The target was an HMA (heavy-metal-associated) domain-containing protein, and the sequence used may represent a single domain of it. The binding site lay mainly on two helices, with neighbouring loop and strand residues at its edge.

Target sequence: MTLALMALKLKVPNIACEDCAAKISNSIHVMEPDAKVDVDVSDKTVTVESAASEESIKQIIVAAGYQIEGY

The binder was an antibody Fv with this starting sequence: VH: EVQLVESGGGLVQPGGSLRLSCAASGYTISDYNHHWVRQAPGKGLEWIGGILGRNWGQIFSPKFKGRFTISADTSKNTAYLQMNSLRAEDTAVYYCARTHPGAGLGYWGQGTLVTVSS VL: DIQMTQSPSSLSASVGDRVTITCRASSSIIIELFHWYQQKPGKAPKLLIYSASTLQSGVPSRFSGSRSGTDFTLTISSLQPEDFATYYCQQFELLDLTYTFGQGTKVEIK

Folding the sequences together gives this model.
């Protein structure tokens, strides 16, 4: 019954380019193919809507080689 | 019922090409990621590559990039492995697998044998 | 790139024995990206445990998975005749977007 309908918004200061954005999106989609992922390169933010836990999403981003502010 | 059925295996000469099919049923292929895994006789499992359902992005083991390509056709609910410049060491059973929620390979076809021999 | 060392390569055990198989990753990975598979002769592999410790549907409770640091362990608490198989660990490496299997552990029933 409980779905994670609210978007998880993360600040990822080492996003530098659109190649970074694609890598982050693909890393999440390997794990969660139905996730909605938005990466804003200029704001250095990642917004994710997924049934996966917040902790799982954060760990995917970190394992892909990115830093999450305050994590 | 989720099923994956590989086809297209057979005998091929070195230097030849072959296209394998992975026909999916019980679900829509674009909702999941699909991977090709091979196993040479008496050997372990070797990942070849995969195709992401969300964006049709392809990922590959560096060993196979350039010789093999992966595609999908949603109208036939089928993924494909195109193998070119085949060598004797490509002799193996080729499996198609679909991810489980997450990156685990929860559903596998029966495999199709490819033999590369003169 | 990440390398996995699976041990032992083979083992022989009696029905009822406790069997332990270990995979060691060469660098840190997250548990959600680590899985175990069982393969019987002539059959496709079967997902046994996903996310390091969660049993796949239909897998007997004698199977369990655990993690300590970079060591991942598959345990069969009381080996049964149908557990004769080869077991593979597998991870997904996010830096390279690659799947990597261990070399396998063949379990033979005495």

Binder residues carry the prefix HC (heavy chain) or LC (light chain), and unprefixed residues belong to the target. Numbering is sequential along each chain. All structures and binding effects were model predictions, so experiments might show something different.

In the starting model, HC N33 hydrogen-bonded to the backbone of H29 and V30, while HC L52 lay against N26. The light chain covered a largely nonpolar patch that included V30, M31, I60 and A63.

## Mutant 1: HC T99S

For HC T99S, predicted binding was higher than for the starting design, and this mutant became the current lead. The CDR-H3 threonine had made no consistent contact, and serine only grazed P33. Elsewhere, LC F92 and LC L94 gained packing against M31, while LC E32 lost it, and light-chain contacts with Q59 and A64 lapsed. Removing the methyl group may have acted indirectly, by letting the loops settle differently.

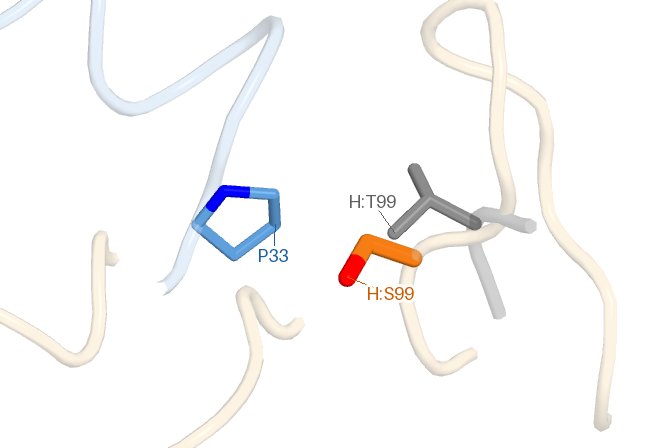
HC T99S beside P33, with the old side chain in gray, the new one in orange and the target in blue. In every panel, a dashed line is a polar contact in that particular model; only those that persist from model to model count as bonds in the text.

## Mutant 2: HC A103G, LC L97F

In the presence of HC A103G and LC L97F, modelled binding appeared diminished, and the current lead was kept. HC 103 remained marginally in contact with V30 and M31. In CDR-L3, phenylalanine retained the leucine's packing against S27 but not K23. The LC L95 backbone hydrogen bond to K23 and two light-chain contacts with M31 also disappeared. The larger ring may have displaced this loop, although neither replacement was tested alone.

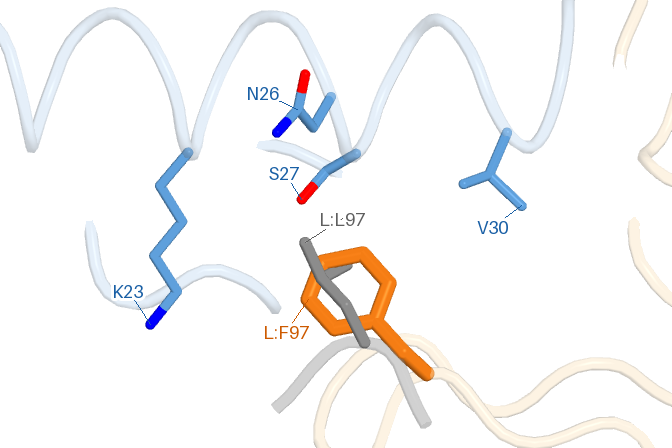
LC L97F with target residues K23, N26, S27 and V30.

## Mutant 3: HC L52S, HC G102N

Making HC L52S and HC G102N sent predicted binding sharply down, and neither was retained. HC L52 in CDR-H2 had rested against N26, H29 and V30, whereas HC G102 in CDR-H3 had only brushed M31. The mutant could not be placed reliably on the target, so its contacts were unknown. Loss of the leucine's nonpolar surface was one plausible cause, and crowding by asparagine another.

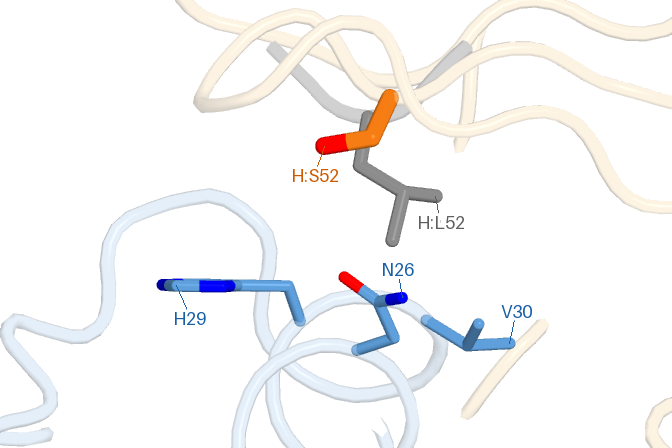
HC L52S with target residues N26, H29 and V30.

## Mutant 4: LC L95A

Mutant LC L95A was predicted to be affinity-preserving, and the current lead was unchanged. Both residues hydrogen-bonded to K23 through the CDR-L3 backbone, which probably explained why the side chain could be shortened.

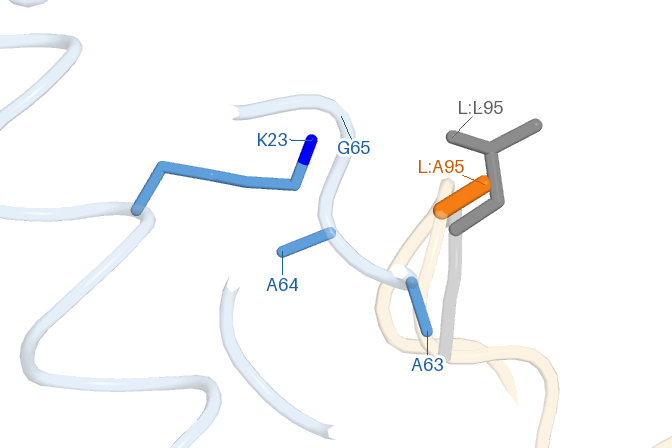
LC L95A with target residues K23, A63, A64 and G65.

## Mutant 5: HC R54K, HC G57D

When HC R54K and HC G57D were introduced, computed affinity rose, and both CDR-H2 replacements were carried forward. Lysine kept the arginine's packing against H29 but lost its hydrogen bond to the A35 backbone. Where glycine had scarcely reached N26, aspartate packed against it and formed a hydrogen bond. A carboxylate is a good acceptor for an asparagine amide, but the contributions of the two replacements were not separated.

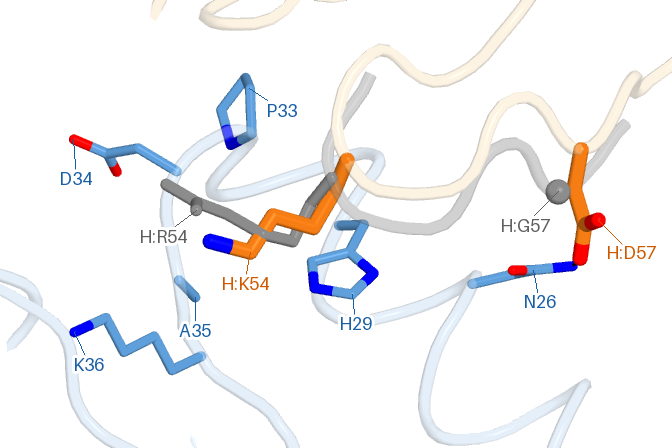
HC R54K and HC G57D with target residues including N26, H29 and A35.

## Mutant 6: HC Y32F, HC N33I

For HC Y32F with HC N33I, predicted binding was much lower, and this CDR-H1 pair was discarded. HC 32 lost its faint contact with P33. HC N33 had hydrogen-bonded to the H29 backbone and packed against P33, whereas isoleucine lay against V30, and HC L52 lost its own packing there. An isoleucine side chain cannot satisfy a polar backbone group, which may have contributed to the pair's effect.

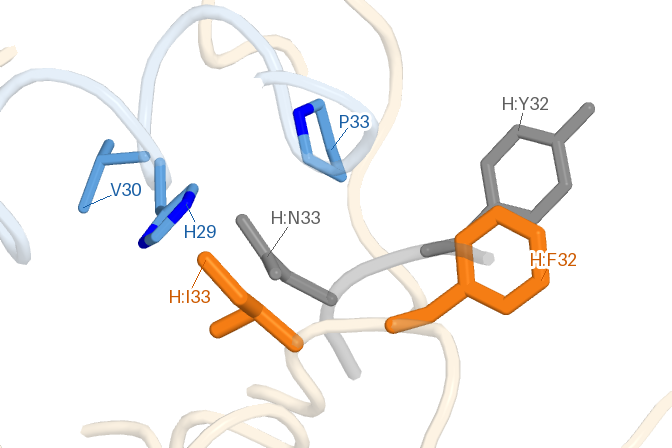
HC Y32F and HC N33I with target residues H29, V30 and P33.

## Mutant 7: LC L33F, LC F92R

With LC L33F and LC F92R present, modelled binding appeared greatly diminished, and the current lead stood. The new CDR-L1 phenylalanine reached I60 as well as M31, while the CDR-L3 arginine kept V30 but lost M31. The binder shifted, bringing HC A103 onto M31 but giving up packing against N26, S27 and P33. A charge beside the nonpolar patch, the added ring, or both could have been responsible.

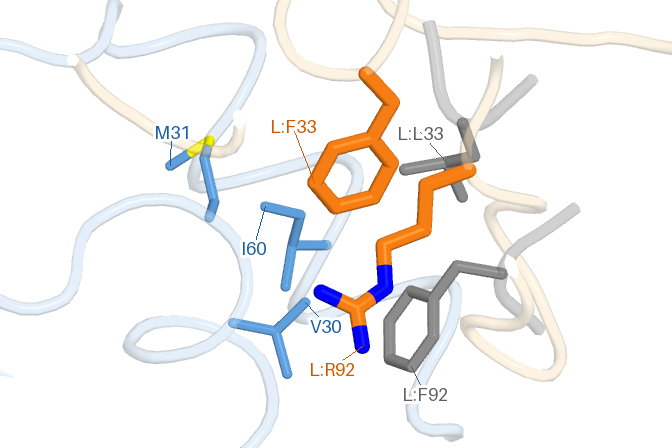
LC L33F and LC F92R with target residues V30, M31 and I60.

## Mutant 8: HC W56G, LC F92L

Once HC W56G and LC F92L were made, predicted binding went up, and this mutant became the current lead. Neither residue at HC 56 in CDR-H2 contacted the target consistently, and leucine at LC 92 only skimmed V30 and M31, where phenylalanine had packed. Meanwhile, LC I31 settled against Q59, I60 and A63, and LC L94 left S27. Reduced bulk may have allowed this rearrangement, but neither replacement could be credited alone.

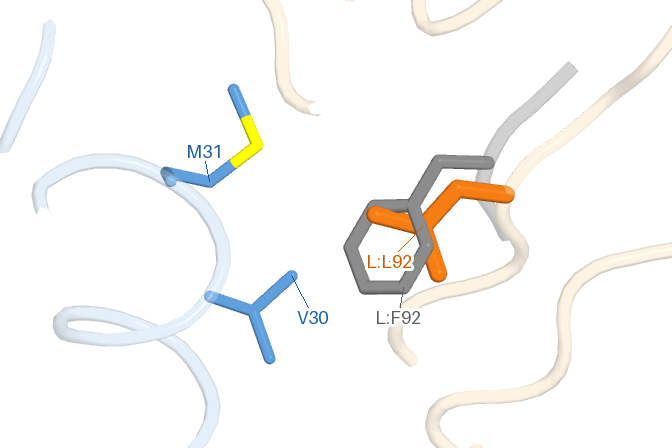
LC F92L with target residues V30 and M31.

## Mutant 9: LC I31L

Mutant LC I31L was computed to be affinity-preserving and was not adopted. This CDR-L1 leucine kept Q59 and A63 but lost I60, suggesting that the exact branching of the side chain mattered little.

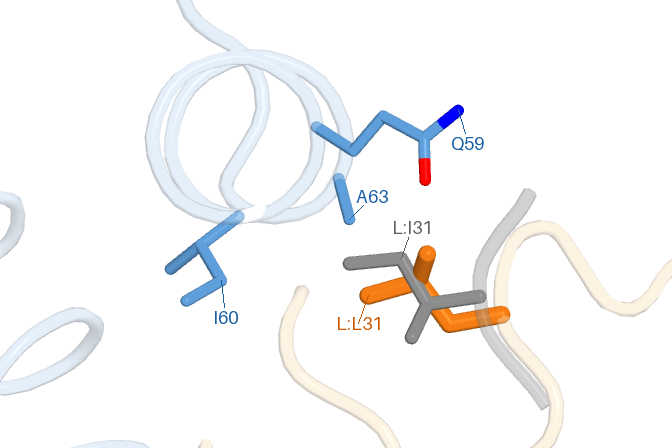
LC I31L with target residues Q59, I60 and A63.

## Mutant 10: HC L52T

When HC L52T was put into the binder, predicted affinity fell steeply, so leucine was retained. It had packed against N26 and V30, which the shorter threonine hardly reached. LC I31 also lost its packing, and new contacts from LC I30 and HC A103 did not compensate. Consistent with the earlier serine mutant, this position seemed to need a sizeable nonpolar side chain.

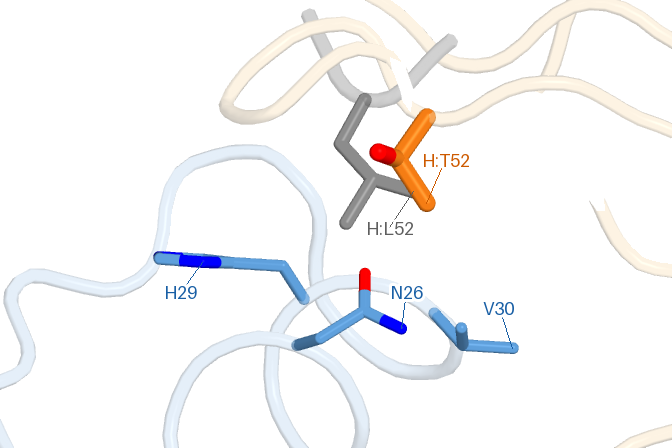
HC L52T with target residues N26, H29 and V30.

## Mutant 11: LC L94H

For LC L94H, computed binding was far lower, and the replacement was dropped. The CDR-L3 leucine had covered I60 and A63, whereas histidine kept only A63. LC I31 lost Q59 and I60, and HC N33 lost its hydrogen bond to V30, although other heavy-chain contacts formed with N26 and M31. A flat, polar imidazole probably suited this aliphatic surface poorly.

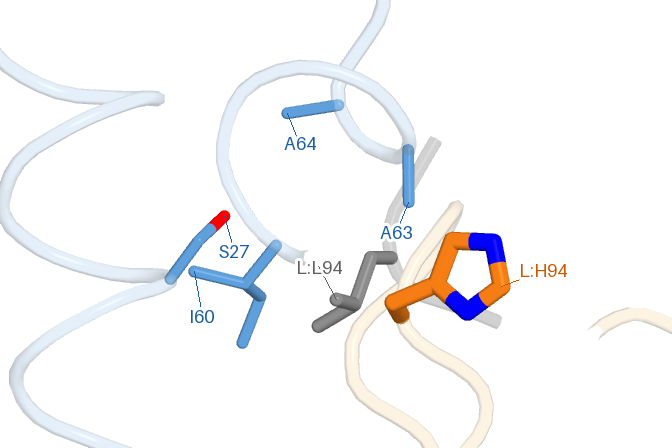
LC L94H with target residues S27, I60, A63 and A64.

## Mutant 12: HC G102I

In the presence of HC G102I, predicted binding appeared diminished, and glycine was kept. Isoleucine turned a glancing contact with M31 into packing, and contacts with N26 and V30 formed elsewhere, but LC I31 came away from Q59, I60 and A63. A branched side chain may have restricted CDR-H3 at a cost greater than the local gain.

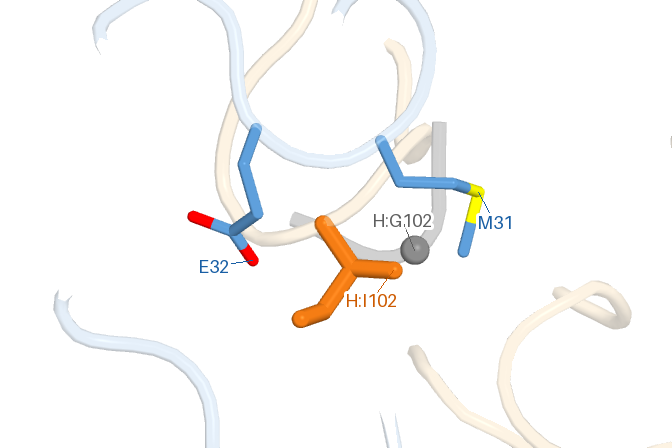
HC G102I with target residues M31 and E32.

## Mutant 13: LC L92Y, LC L97P

After LC L92Y and LC L97P were made, modelled binding stayed about level, and the current lead remained. Tyrosine packed against V30, which leucine had only skimmed, while proline gave up the contacts of LC L97 with K23, N26, S27 and V30. The binder shifted, and new heavy-chain contacts with N26, V30 and M31 may have offset the losses.

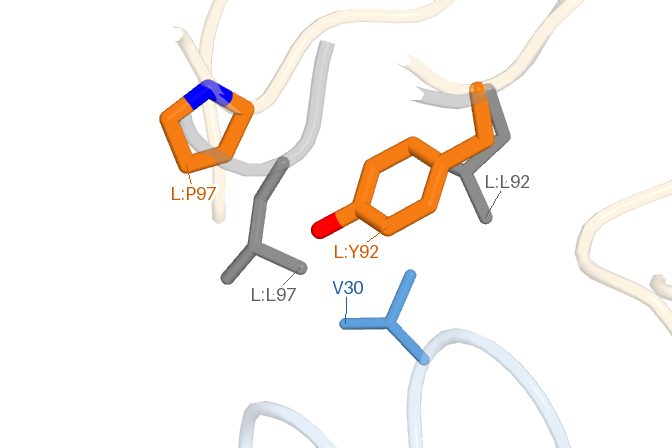
LC L92Y and LC L97P near target V30, with the previous binder superimposed on the new pose.

## Mutant 14: HC P101S, LC Y99F

The mutant carrying HC P101S and LC Y99F was predicted to preserve affinity and was not taken forward. Unlike proline, the CDR-H3 serine engaged the target, hydrogen-bonding to its E32. LC 99 stayed at the fringe of V30. Further hydrogen bonds formed with N26 and M31, but losses at HC N33 and LC I31 may have cancelled the gains.

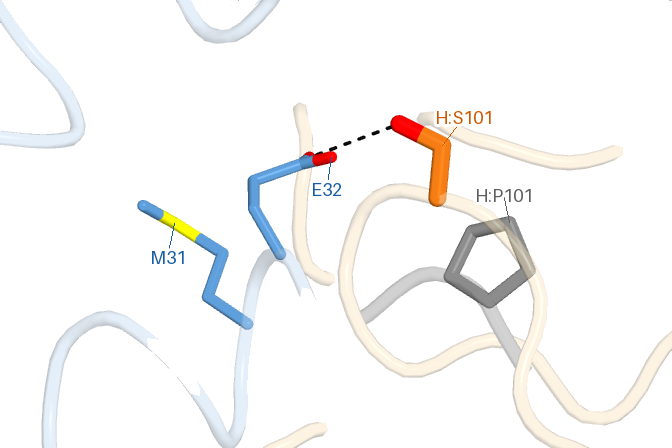
HC P101S with target residues M31 and E32.

## Mutant 15: HC D31S, LC I31L

When HC D31S and LC I31L were introduced, predicted affinity held, and neither was adopted. HC 31 in CDR-H1 grazed P33 before and after. This time the leucine at LC 31 kept none of the isoleucine's packing, so the contacts did not explain the unchanged outcome.

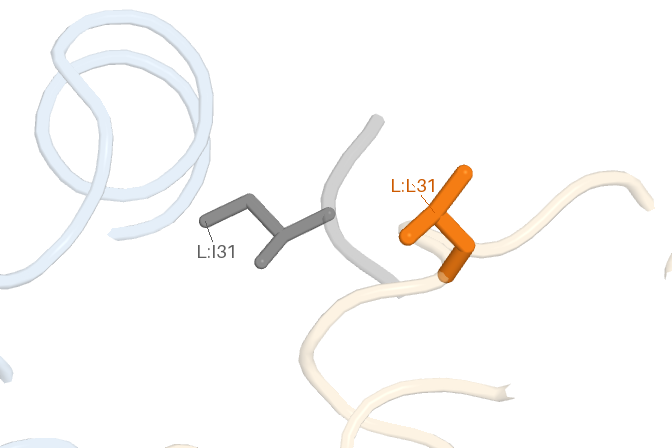
LC I31L, with the previous binder superimposed on the new pose.

## Final design

The best design overall was mutant 8, which carried HC R54K, HC W56G, HC G57D, HC T99S and LC F92L. Its predicted binding was far better than that of the starting design, and its interface was modelled with moderate confidence.

Final sequence: VH: EVQLVESGGGLVQPGGSLRLSCAASGYTISDYNHHWVRQAPGKGLEWIGGILGKNGDQIFSPKFKGRFTISADTSKNTAYLQMNSLRAEDTAVYYCARSHPGAGLGYWGQGTLVTVSS VL: DIQMTQSPSSLSASVGDRVTITCRASSSIIIELFHWYQQKPGKAPKLLIYSASTLQSGVPSRFSGSRSGTDFTLTISSLQPEDFATYYCQQLELLDLTYTFGQGTKVEIK

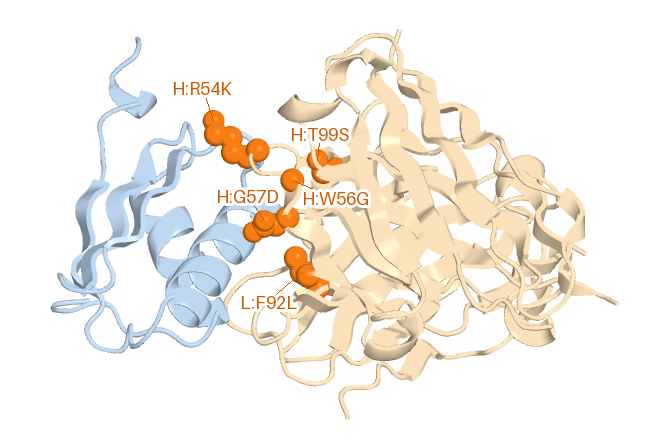
The final complex, with the target in pale blue, the binder in pale orange and side chains that differ from the start as orange spheres.

The predictions favored aliphatic packing across both helices, supported by a few hydrogen bonds. The clearest preferences were for leucine at HC 52, against N26 and V30, and at LC 94, against I60 and A63. Paired replacements gave less direct support to asparagine at HC 33 for the target backbone, lysine at HC 54 with aspartate at HC 57 near H29 and N26, and leucines at LC 33 and LC 92 around M31. Small residues were favored at HC 99 and HC 102, and possibly at HC 56. LC 31 and LC 95 tolerated the aliphatic alternatives tried, while the broad contacts of LC L97 were dispensable in one shifted pose.

The changes to avoid, by these predictions, were polar replacements of HC L52 or LC L94 and added bulk at HC 102. Evidence from pairs also cautioned against a nonpolar residue at HC 33, arginine at LC 92, and phenylalanine at LC 33 or LC 97.